Point mutations in a nanobody against a PBP-family phospholipid-binding protein

The surface covered by the nanobody on its target, a phospholipid-binding protein of the PBP family, had three parts: a strand face bearing aromatic side chains, the loops beside it, and a helical stretch rich in glutamate. All structures here were computed, and each outcome reflected a prediction about the interface rather than a measured affinity.

Target sequence: MASMTLTSPAFQPNEKIPPRYTCDGDNINPPLHIHDVPLGTRSLALIVDDPDAPKGTWTHWIVWNINPRTPEIAENTVPRESYAGKNTWHRNSYGGPCPPSGTHHYFFKLYALDTVPELAGNASREQLEEAMEGHVVATAELVGLYGRA

Starting nanobody: QVQLVESGGGLVQTGGSLRLSCAASGRTSSIYAMGWFRQAPGKEREFVSSIYWSGGYTFYANSVKGRFTISRDNAKNTVYLQMNSLKAEDTAVYYCAALLSPLFDIKKPEKYNYWGQGTQVTVSS

Computed backbone of the complex, before any changes:
């Protein structure tokens, strides 16, 4: 029985995220590939965060209402009919890695849900978490690294 | 369903070291992350360090980076906090905590499901 997985053609797990997807480049989301979503899943959600940030976990992207049959999220794209909520910069978009020092871990966390969250388009991470609680049927994660010279 | 027991606290002089241990028992297979938090008198409980149960990624509060090291012994379901170069500001009750849900931020104490009783660390000059 295969488990849900999240990968990227742009970087391998635990490898450097290319600068294109960071504040040192085009600052756009990387391409993501989604595999083996459980039967019966109603929607997907994605949270991208950096727990290494000095002032607390930094949320770079939140997306929900992703179609469970979505095979990929193309670079620089919010999936059709999905919503991008408020990141820690208070923007409704992806913000790329931009660590003030050192190399940080960036966690791309994918959640399969047995529900479709009913949230406003400017919802916070906390509101998304509340809507997802008790509804997560599978998870996958991809970890990338980034450090500025 | 998860019980956590801290040990290793005590009195130490500035510049000294202590090693805290937290033994987890019960349904430990459901643990997503383990964390250390601390609370000084009159202050709110604050994040110190955490470790993901799978993958072993570690994270630290800015105030302890370079001085404290979290580690895990998989066979013993035990996490450790090696505290070096201790300062008076490190005086607090230290709590071990377990987070079961992959949904929540590992630095937020209010989301942790199980807590130990705490162990006192006192750093004297």
């Amino acid at each position: 029985m295969a488990s849900m997985t999240l990968t990227s053609p742009a970087f391998q797990p635990n490898e450097k995220i290319p600068p294109r997807y960071t504040c040192d480049g085009d600052n756009i989301n990387p391409p993501l590939h989604i595999h083996d979503v459980p039967l019966g899943t109603r929607s997907l959600a994605l949270i991208v965060d950096d727990p290494d940030a000095p002032k607390g976990t930094w949320t770079h992207w939140i997306v929900w209402n992703i179609n469970p049959r979505t095979p990929e999220i193309a670079e620089n794209t919010v999936p059709r009919e999905s919503y991008a909520g408020k990141n820690t910069w208070h923007r409704n978009s992806y913000g790329g890695p931009c660590p003030p020092s050192g190399t940080h871990h960036y966690f791309f966390k994918l959640y399969a849900l047995d529900t479709v969250p009913e949230l406003a388009g400017n919802a916070s991470r906390e509101q998304l978490e509340e809507a997802m609680e008790g509804h997560v049927v599978a998870t996958a994660e991809l970890v990338g690294l980034y450090g500025r010279a | 369903q998860v019980q956590l027991v801290e040990s290793g606290g005590g009195l130490v002089q500035t510049g000294g070291s202590l090693r805290l241990s937290c033994a987890a028992s019960g349904r430990t297979s459901s643990i997503y992350a383990m964390g250390w938090f601390r609370q000084a008198p009159g202050k709110e409980r604050e994040f110190v360090s955490s470790i993901y149960w799978s993958g072993g990624y570690t994270f630290y509060a800015n105030s302890v980076k370079g001085r404290f090291t979290i580690s895990r012994d998989n066979a013993k379901n035990t996490v450790y906090l090696q505290m070096n170069s201790l300062k008076a500001e490190d005086t607090a009750v230290y709590y071990c905590a377990a987070l079961l849900s992959p949904l929540f931020d590992i630095k937020k104490p209010e989301k942790y499901n199980y807590w130990g009783q705490g162990t006192q660390v006192t750093v004297s000059s």

Residues were numbered sequentially along each chain, not by an antibody scheme. In the starting model, the binder's CDR2 gathered around target Phe107 on the strand face, while CDR3 reached from target Pro51 and Thr57 in the loops to Tyr111 and the helix. Each mutant carried one mutation and was compared with the baseline, the best design up to that point.

Y57S shortened binder Tyr57 in CDR2, which hydrogen-bonded to target Asn14 and lay against Asn14, His105, Phe107 and Val143. With serine in place, the binder was predicted to bind far worse. No reliable binding orientation emerged, probably because serine was too small to cover the patch beneath the ring.

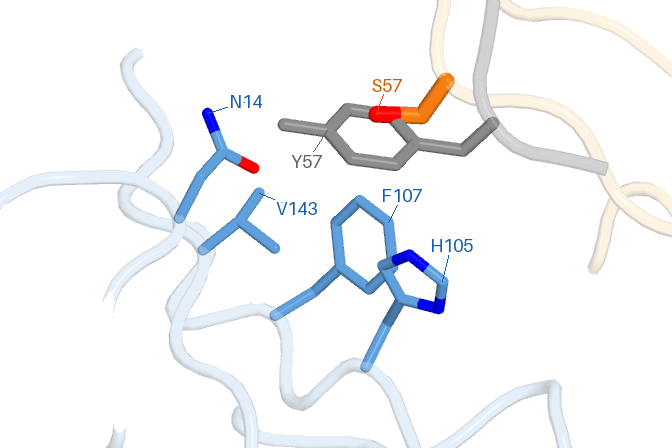
Y57S beside target Asn14, His105, Phe107 and Val143, with the old side chain gray, the new one orange and target residues blue. Each close-up shows one of several predicted models, with close polar atoms joined by dashes; the text goes by what most predictions agree on, which may be fewer bonds.

L103V trimmed binder Leu103 in CDR3, which rested against target Tyr111 and the helix residues Glu129, Met132 and Glu133. The computed result was an improvement in binding, and the mutant became the baseline. Valine gave up Glu129 but kept the other contacts, and binder Ser101 gained a hydrogen bond to target Glu133. The shorter hydrophobic side chain may have let the loop settle more favorably against the helix.

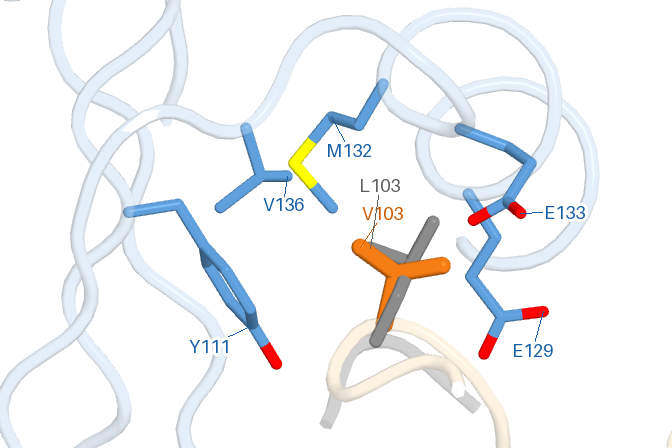
L103V among target Tyr111, Glu129, Met132 and Glu133.

D105H, made on the L103V baseline, replaced binder Asp105, a CDR3 residue that touched and hydrogen-bonded to target Thr57. This mutant was expected to bind far less tightly than the baseline. It could not be placed on the target with confidence; the bulkier, largely neutral ring perhaps failed to reproduce the carboxylate's hydrogen bond.

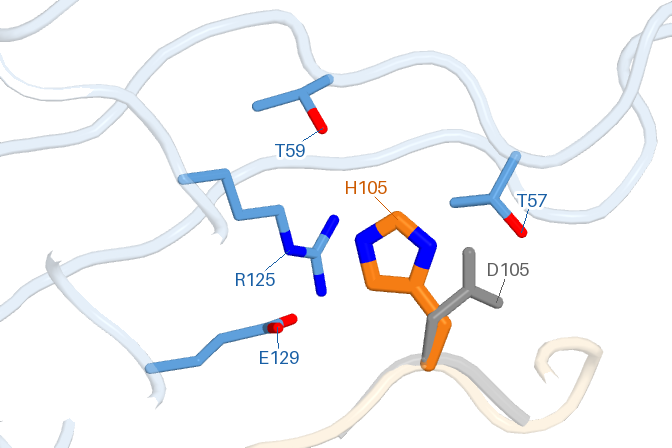
D105H near target Thr57, Thr59, Arg125 and Glu129.

Y57V put a small branched side chain in place of binder Tyr57, which spanned target Asn14, His105, Phe107 and Val143. Modelled target engagement was greatly reduced relative to the baseline. Valine still met His105 and Phe107 but reached neither Asn14 nor Val143, suggesting that hydrophobic character could not substitute for tyrosine's length and hydroxyl.

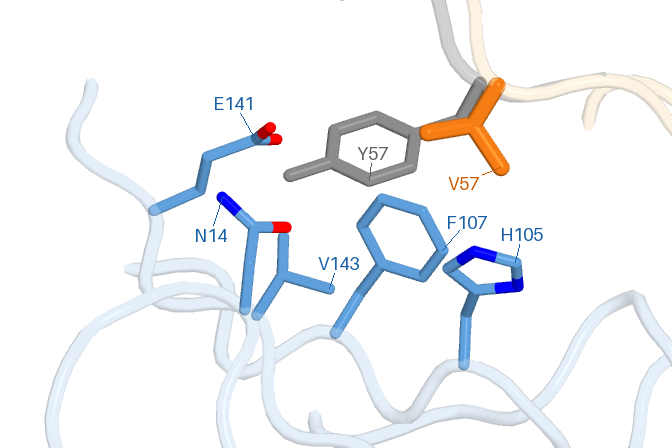
Y57V with target Asn14, His105, Phe107 and Val143.

F104N exchanged binder Phe104, whose ring lay along target Glu129 and Glu133 on the helix, for a small amide. In the prediction, this seemed strongly unfavorable to binding. Asparagine only grazed those glutamates, and binder Val103 lost its contact with Glu133. Glutamate has a nonpolar stem beneath its charged tip, and a broad ring probably covered those stems better.

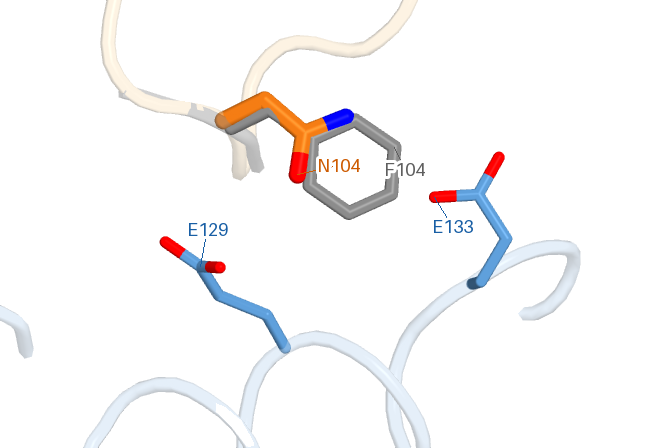
F104N beside target Glu129 and Glu133.

F104L kept binder position 104 hydrophobic while removing the ring that rested on target Glu129 and Glu133. With leucine there, the binder was predicted to bind far worse. Leucine retained only Glu129, and a new salt bridge from binder Lys111 to that glutamate did not compensate. The size and flatness of phenylalanine appeared to matter.

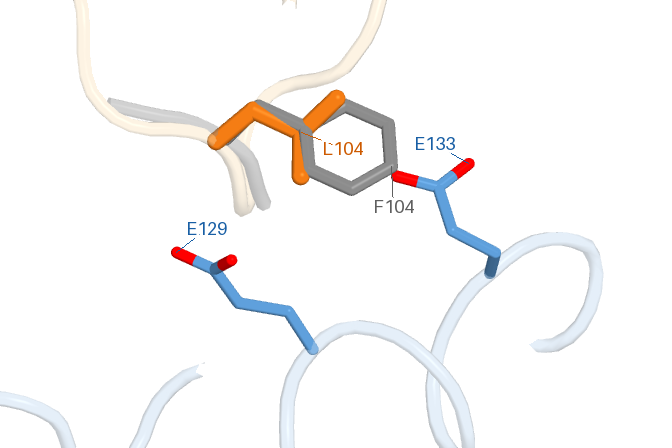
L-leucine replacing phenylalanine in F104L, beside target Glu129 and Glu133.

K107A cut back binder Lys107 in CDR3, which leaned on target Pro51 and hydrogen-bonded to its backbone. The computed result was a large loss of binding. The model offered no dependable arrangement of the complex. A methyl group cannot donate a hydrogen bond and has little reach, so a tether to the target loop was probably lost.

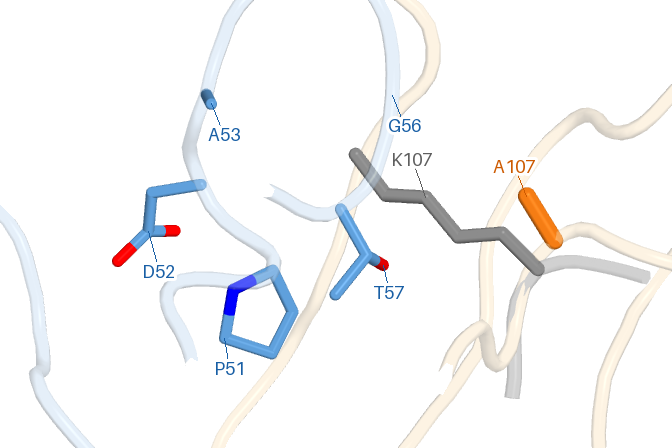
K107A laid onto the baseline pose, near target Pro51, Asp52 and Thr57.

F59Y added a hydroxyl to binder Phe59 in CDR2, which sat against target Pro51, Asp52 and Phe107. The mutant was expected to bind far less tightly than the baseline. Tyrosine kept Pro51 and Phe107 but lost Asp52; binder Tyr57 also stopped packing against target Asn14, and binder Asn62 parted from target Pro54. There may have been no room for the hydroxyl without shifting the neighboring segment.

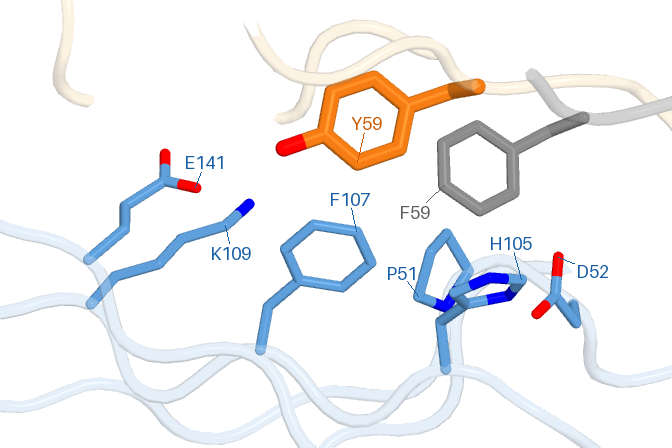
F59Y among target Pro51, Asp52, Phe107 and Lys109.

D105Y introduced a large aromatic side chain where binder Asp105 hydrogen-bonded to target Thr57. Predicted engagement fell far below that of the baseline. Without a trustworthy placement, no new contacts could be read, though a ring plausibly fitted poorly in a site occupied by a short carboxylate.

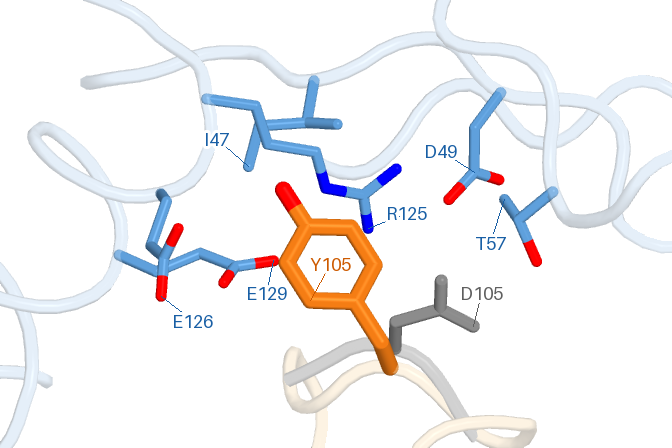
D105Y overlaid on the baseline pose, with target Ile47, Asp49, Thr57 and Arg125.

Y57I substituted isoleucine for binder Tyr57, the partner of target Asn14, His105, Phe107 and Val143. Placed in the baseline, it appeared unfavorable to modelled binding. Like valine, it touched only His105 and Phe107, although its penalty was smaller. The extra carbon may have helped, but none of the replacements tried here matched tyrosine's reach.

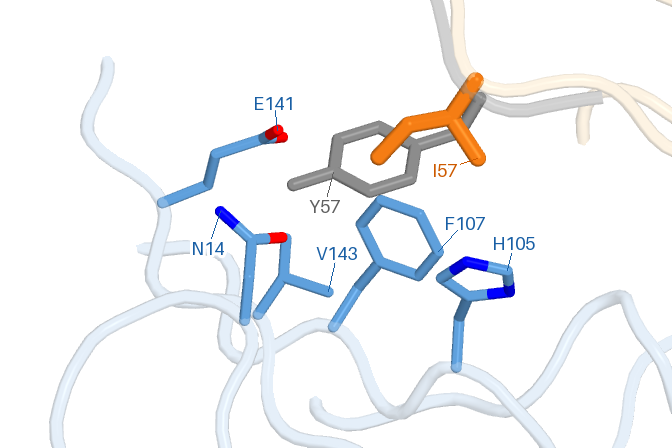
Y57I next to target Asn14, His105, Phe107 and Val143.

K107I removed the amine of binder Lys107, the residue that contacted target Pro51 and bonded to its backbone. With isoleucine in place, the binder was predicted to bind worse. The new side chain settled against target Gly56 and Thr57 instead. That packing may explain why it fared better than alanine, while still not making up for the hydrogen bond.

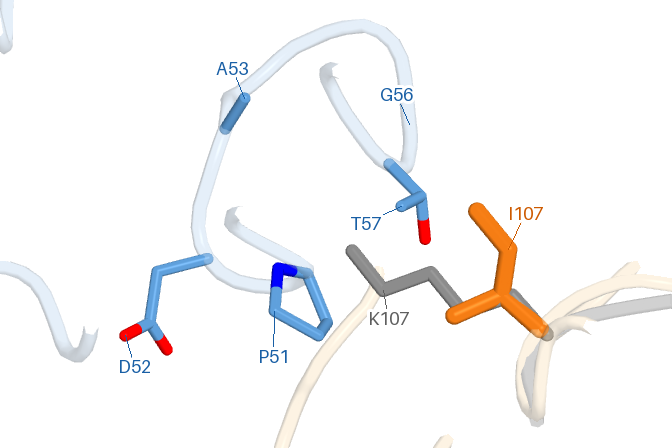
K107I along the target loop containing Pro51, Gly56 and Thr57.

D105I made binder position 105 nonpolar, replacing the aspartate that bonded to target Thr57. The computed consequence was a large loss of binding. Isoleucine touched target Thr57 and Arg125 without a hydrogen bond, while binder Asn62, Val103 and Lys107 lost their packing against target Pro54, Glu133 and Pro51, respectively. Such scattered losses suggested that the aspartate helped seat the binder as a whole.

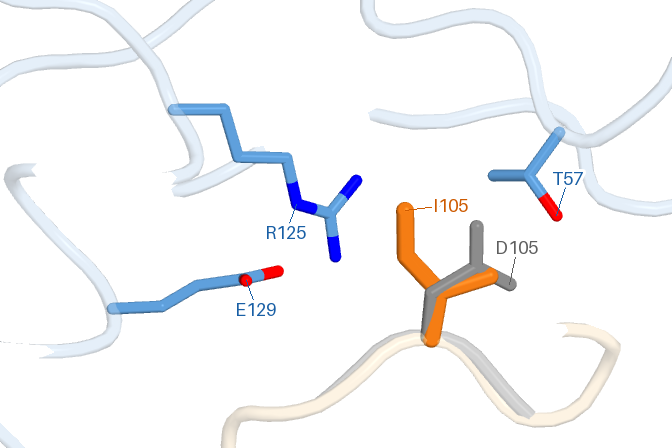
D105I beside target Thr57, Arg125 and Glu129.

K111Y changed binder Lys111, a CDR3 residue with no consistent target contact in the baseline. This mutant was expected to bind far less tightly. Tyrosine merely brushed target Glu126 and Glu129, so direct contacts did not explain the size of the drop. Removing a positive charge near the acidic helix was one possible cause.

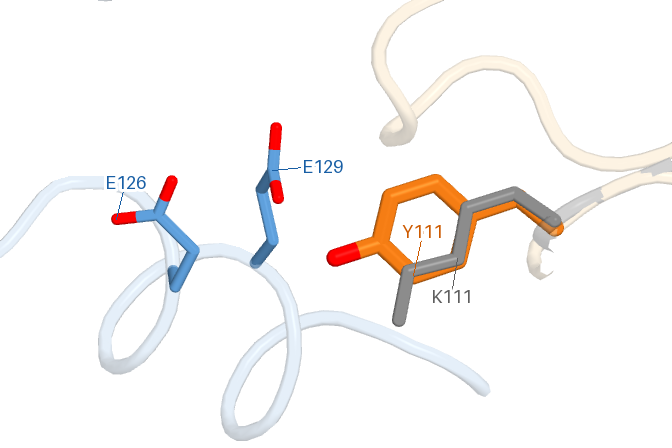
K111Y near target Glu126 and Glu129.

K107N placed a short, neutral amide at binder position 107, where lysine lay against target Pro51 and bonded to its backbone. Predicted engagement improved, and the mutation joined L103V in the baseline. Asparagine kept the backbone hydrogen bond and added one to target Thr57, although binder Tyr57 no longer packed against target Asn14. Bridging Pro51 and Thr57 through polar groups, which alanine and isoleucine side chains lack, likely accounted for the gain.

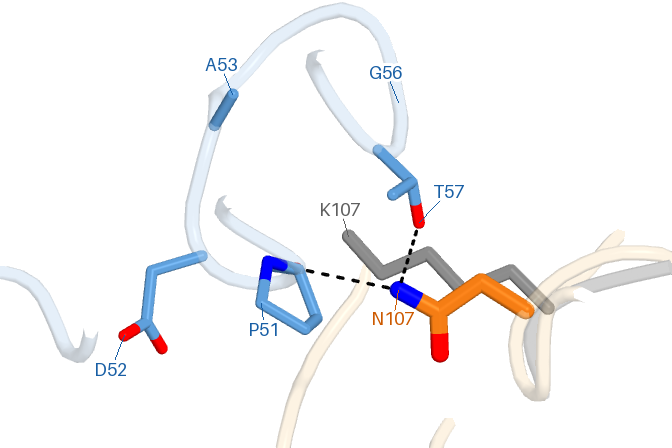
K107N with target Pro51, Asp52, Gly56 and Thr57.

P102Y, made on the baseline carrying both mutations, replaced binder Pro102 in CDR3, which touched target Thr139 and hydrogen-bonded through its backbone to target Tyr111. The prediction marked it as strongly unfavorable to binding. No convincing complex was obtained. Tyrosine may have crowded the site while also removing proline's restraint on the loop.

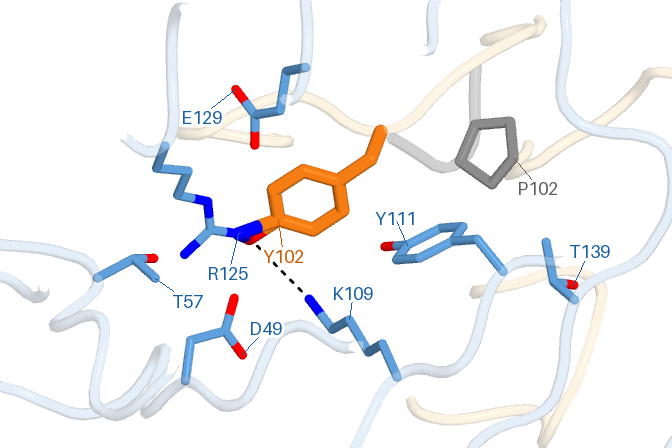
P102Y among target Lys109, Tyr111, Arg125 and Thr139.

F104R put a positive charge where binder Phe104 lay over target Glu129 and Glu133. With arginine in place, the binder was predicted to bind far worse, and its position on the target was left uncertain. Together with asparagine and leucine, this suggested that aromatic packing mattered more here than complementary charge.

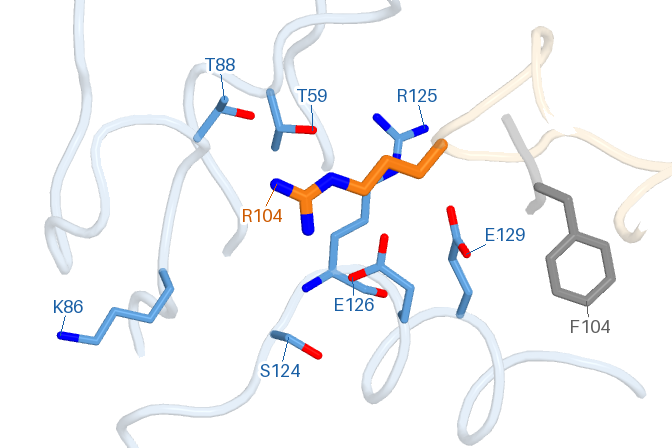
F104R superimposed on the baseline pose, near target Arg125, Glu126 and Glu129.

P102T swapped threonine for binder Pro102, the neighbor of target Thr139 and backbone partner of target Tyr111. The computed result was a loss of binding, milder than with tyrosine. The backbone hydrogen bond survived, but the Thr139 contact did not, so proline's compact ring probably supplied a fit that threonine could not.

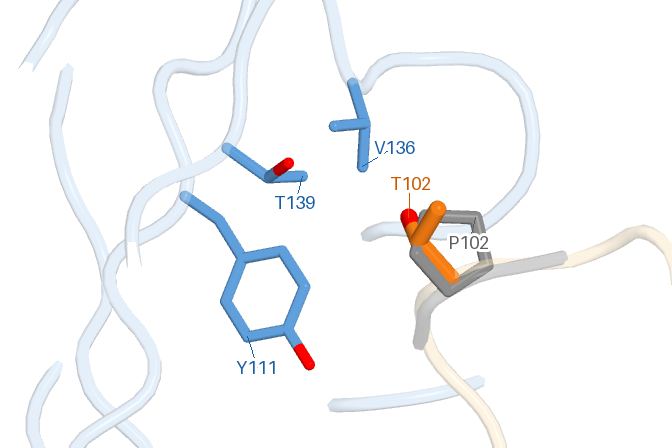
P102T beside target Tyr111, Val136 and Thr139.

The best design overall carried L103V and K107N. It was predicted to bind far better than the starting nanobody, and its interface was modelled with confidence.

Final nanobody: QVQLVESGGGLVQTGGSLRLSCAASGRTSSIYAMGWFRQAPGKEREFVSSIYWSGGYTFYANSVKGRFTISRDNAKNTVYLQMNSLKAEDTAVYYCAALLSPVFDINKPEKYNYWGQGTQVTVSS

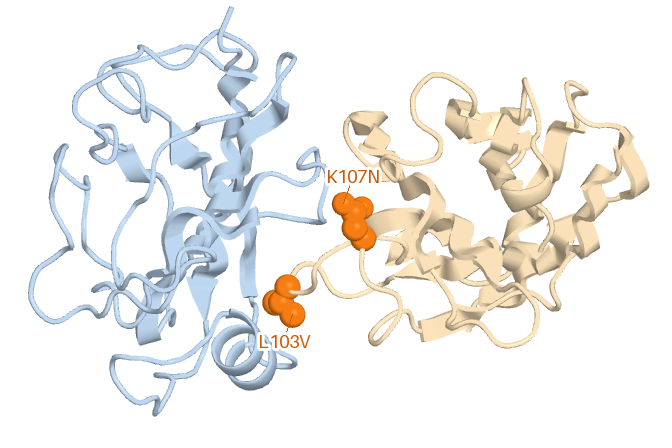
The whole final complex, with the target pale blue, the binder pale orange and the side chains changed by L103V and K107N as orange spheres.

On the strand face, the predictions favored aromatic CDR2 residues around target Phe107: tyrosine at binder position 57, long enough to hydrogen-bond to target Asn14, and phenylalanine without an added hydroxyl at 59. At the target loop containing Pro51 and Thr57, they favored short hydrogen-bonding side chains, namely binder Asp105 and Asn107. Toward target Tyr111 and the helix, they favored proline at binder position 102, a compact valine at 103 and phenylalanine at 104.

Positive charge appeared to suit the acidic helix from binder positions 108 and 111, whose lysines formed salt bridges with target Glu126 and Glu130, respectively, in the final model. Binder Tyr52, Lys65 and Ser101 hydrogen-bonded to target Lys109, the Asp52 backbone and Glu133, respectively, though these positions, like 108, were never mutated. The changes that the predictions argued against were losing the binder's rings at 57, 102 or 104, enlarging 59, putting bulky or nonpolar side chains at 105, removing the hydrogen-bond donor at 107, and trading the lysine at 111 for tyrosine.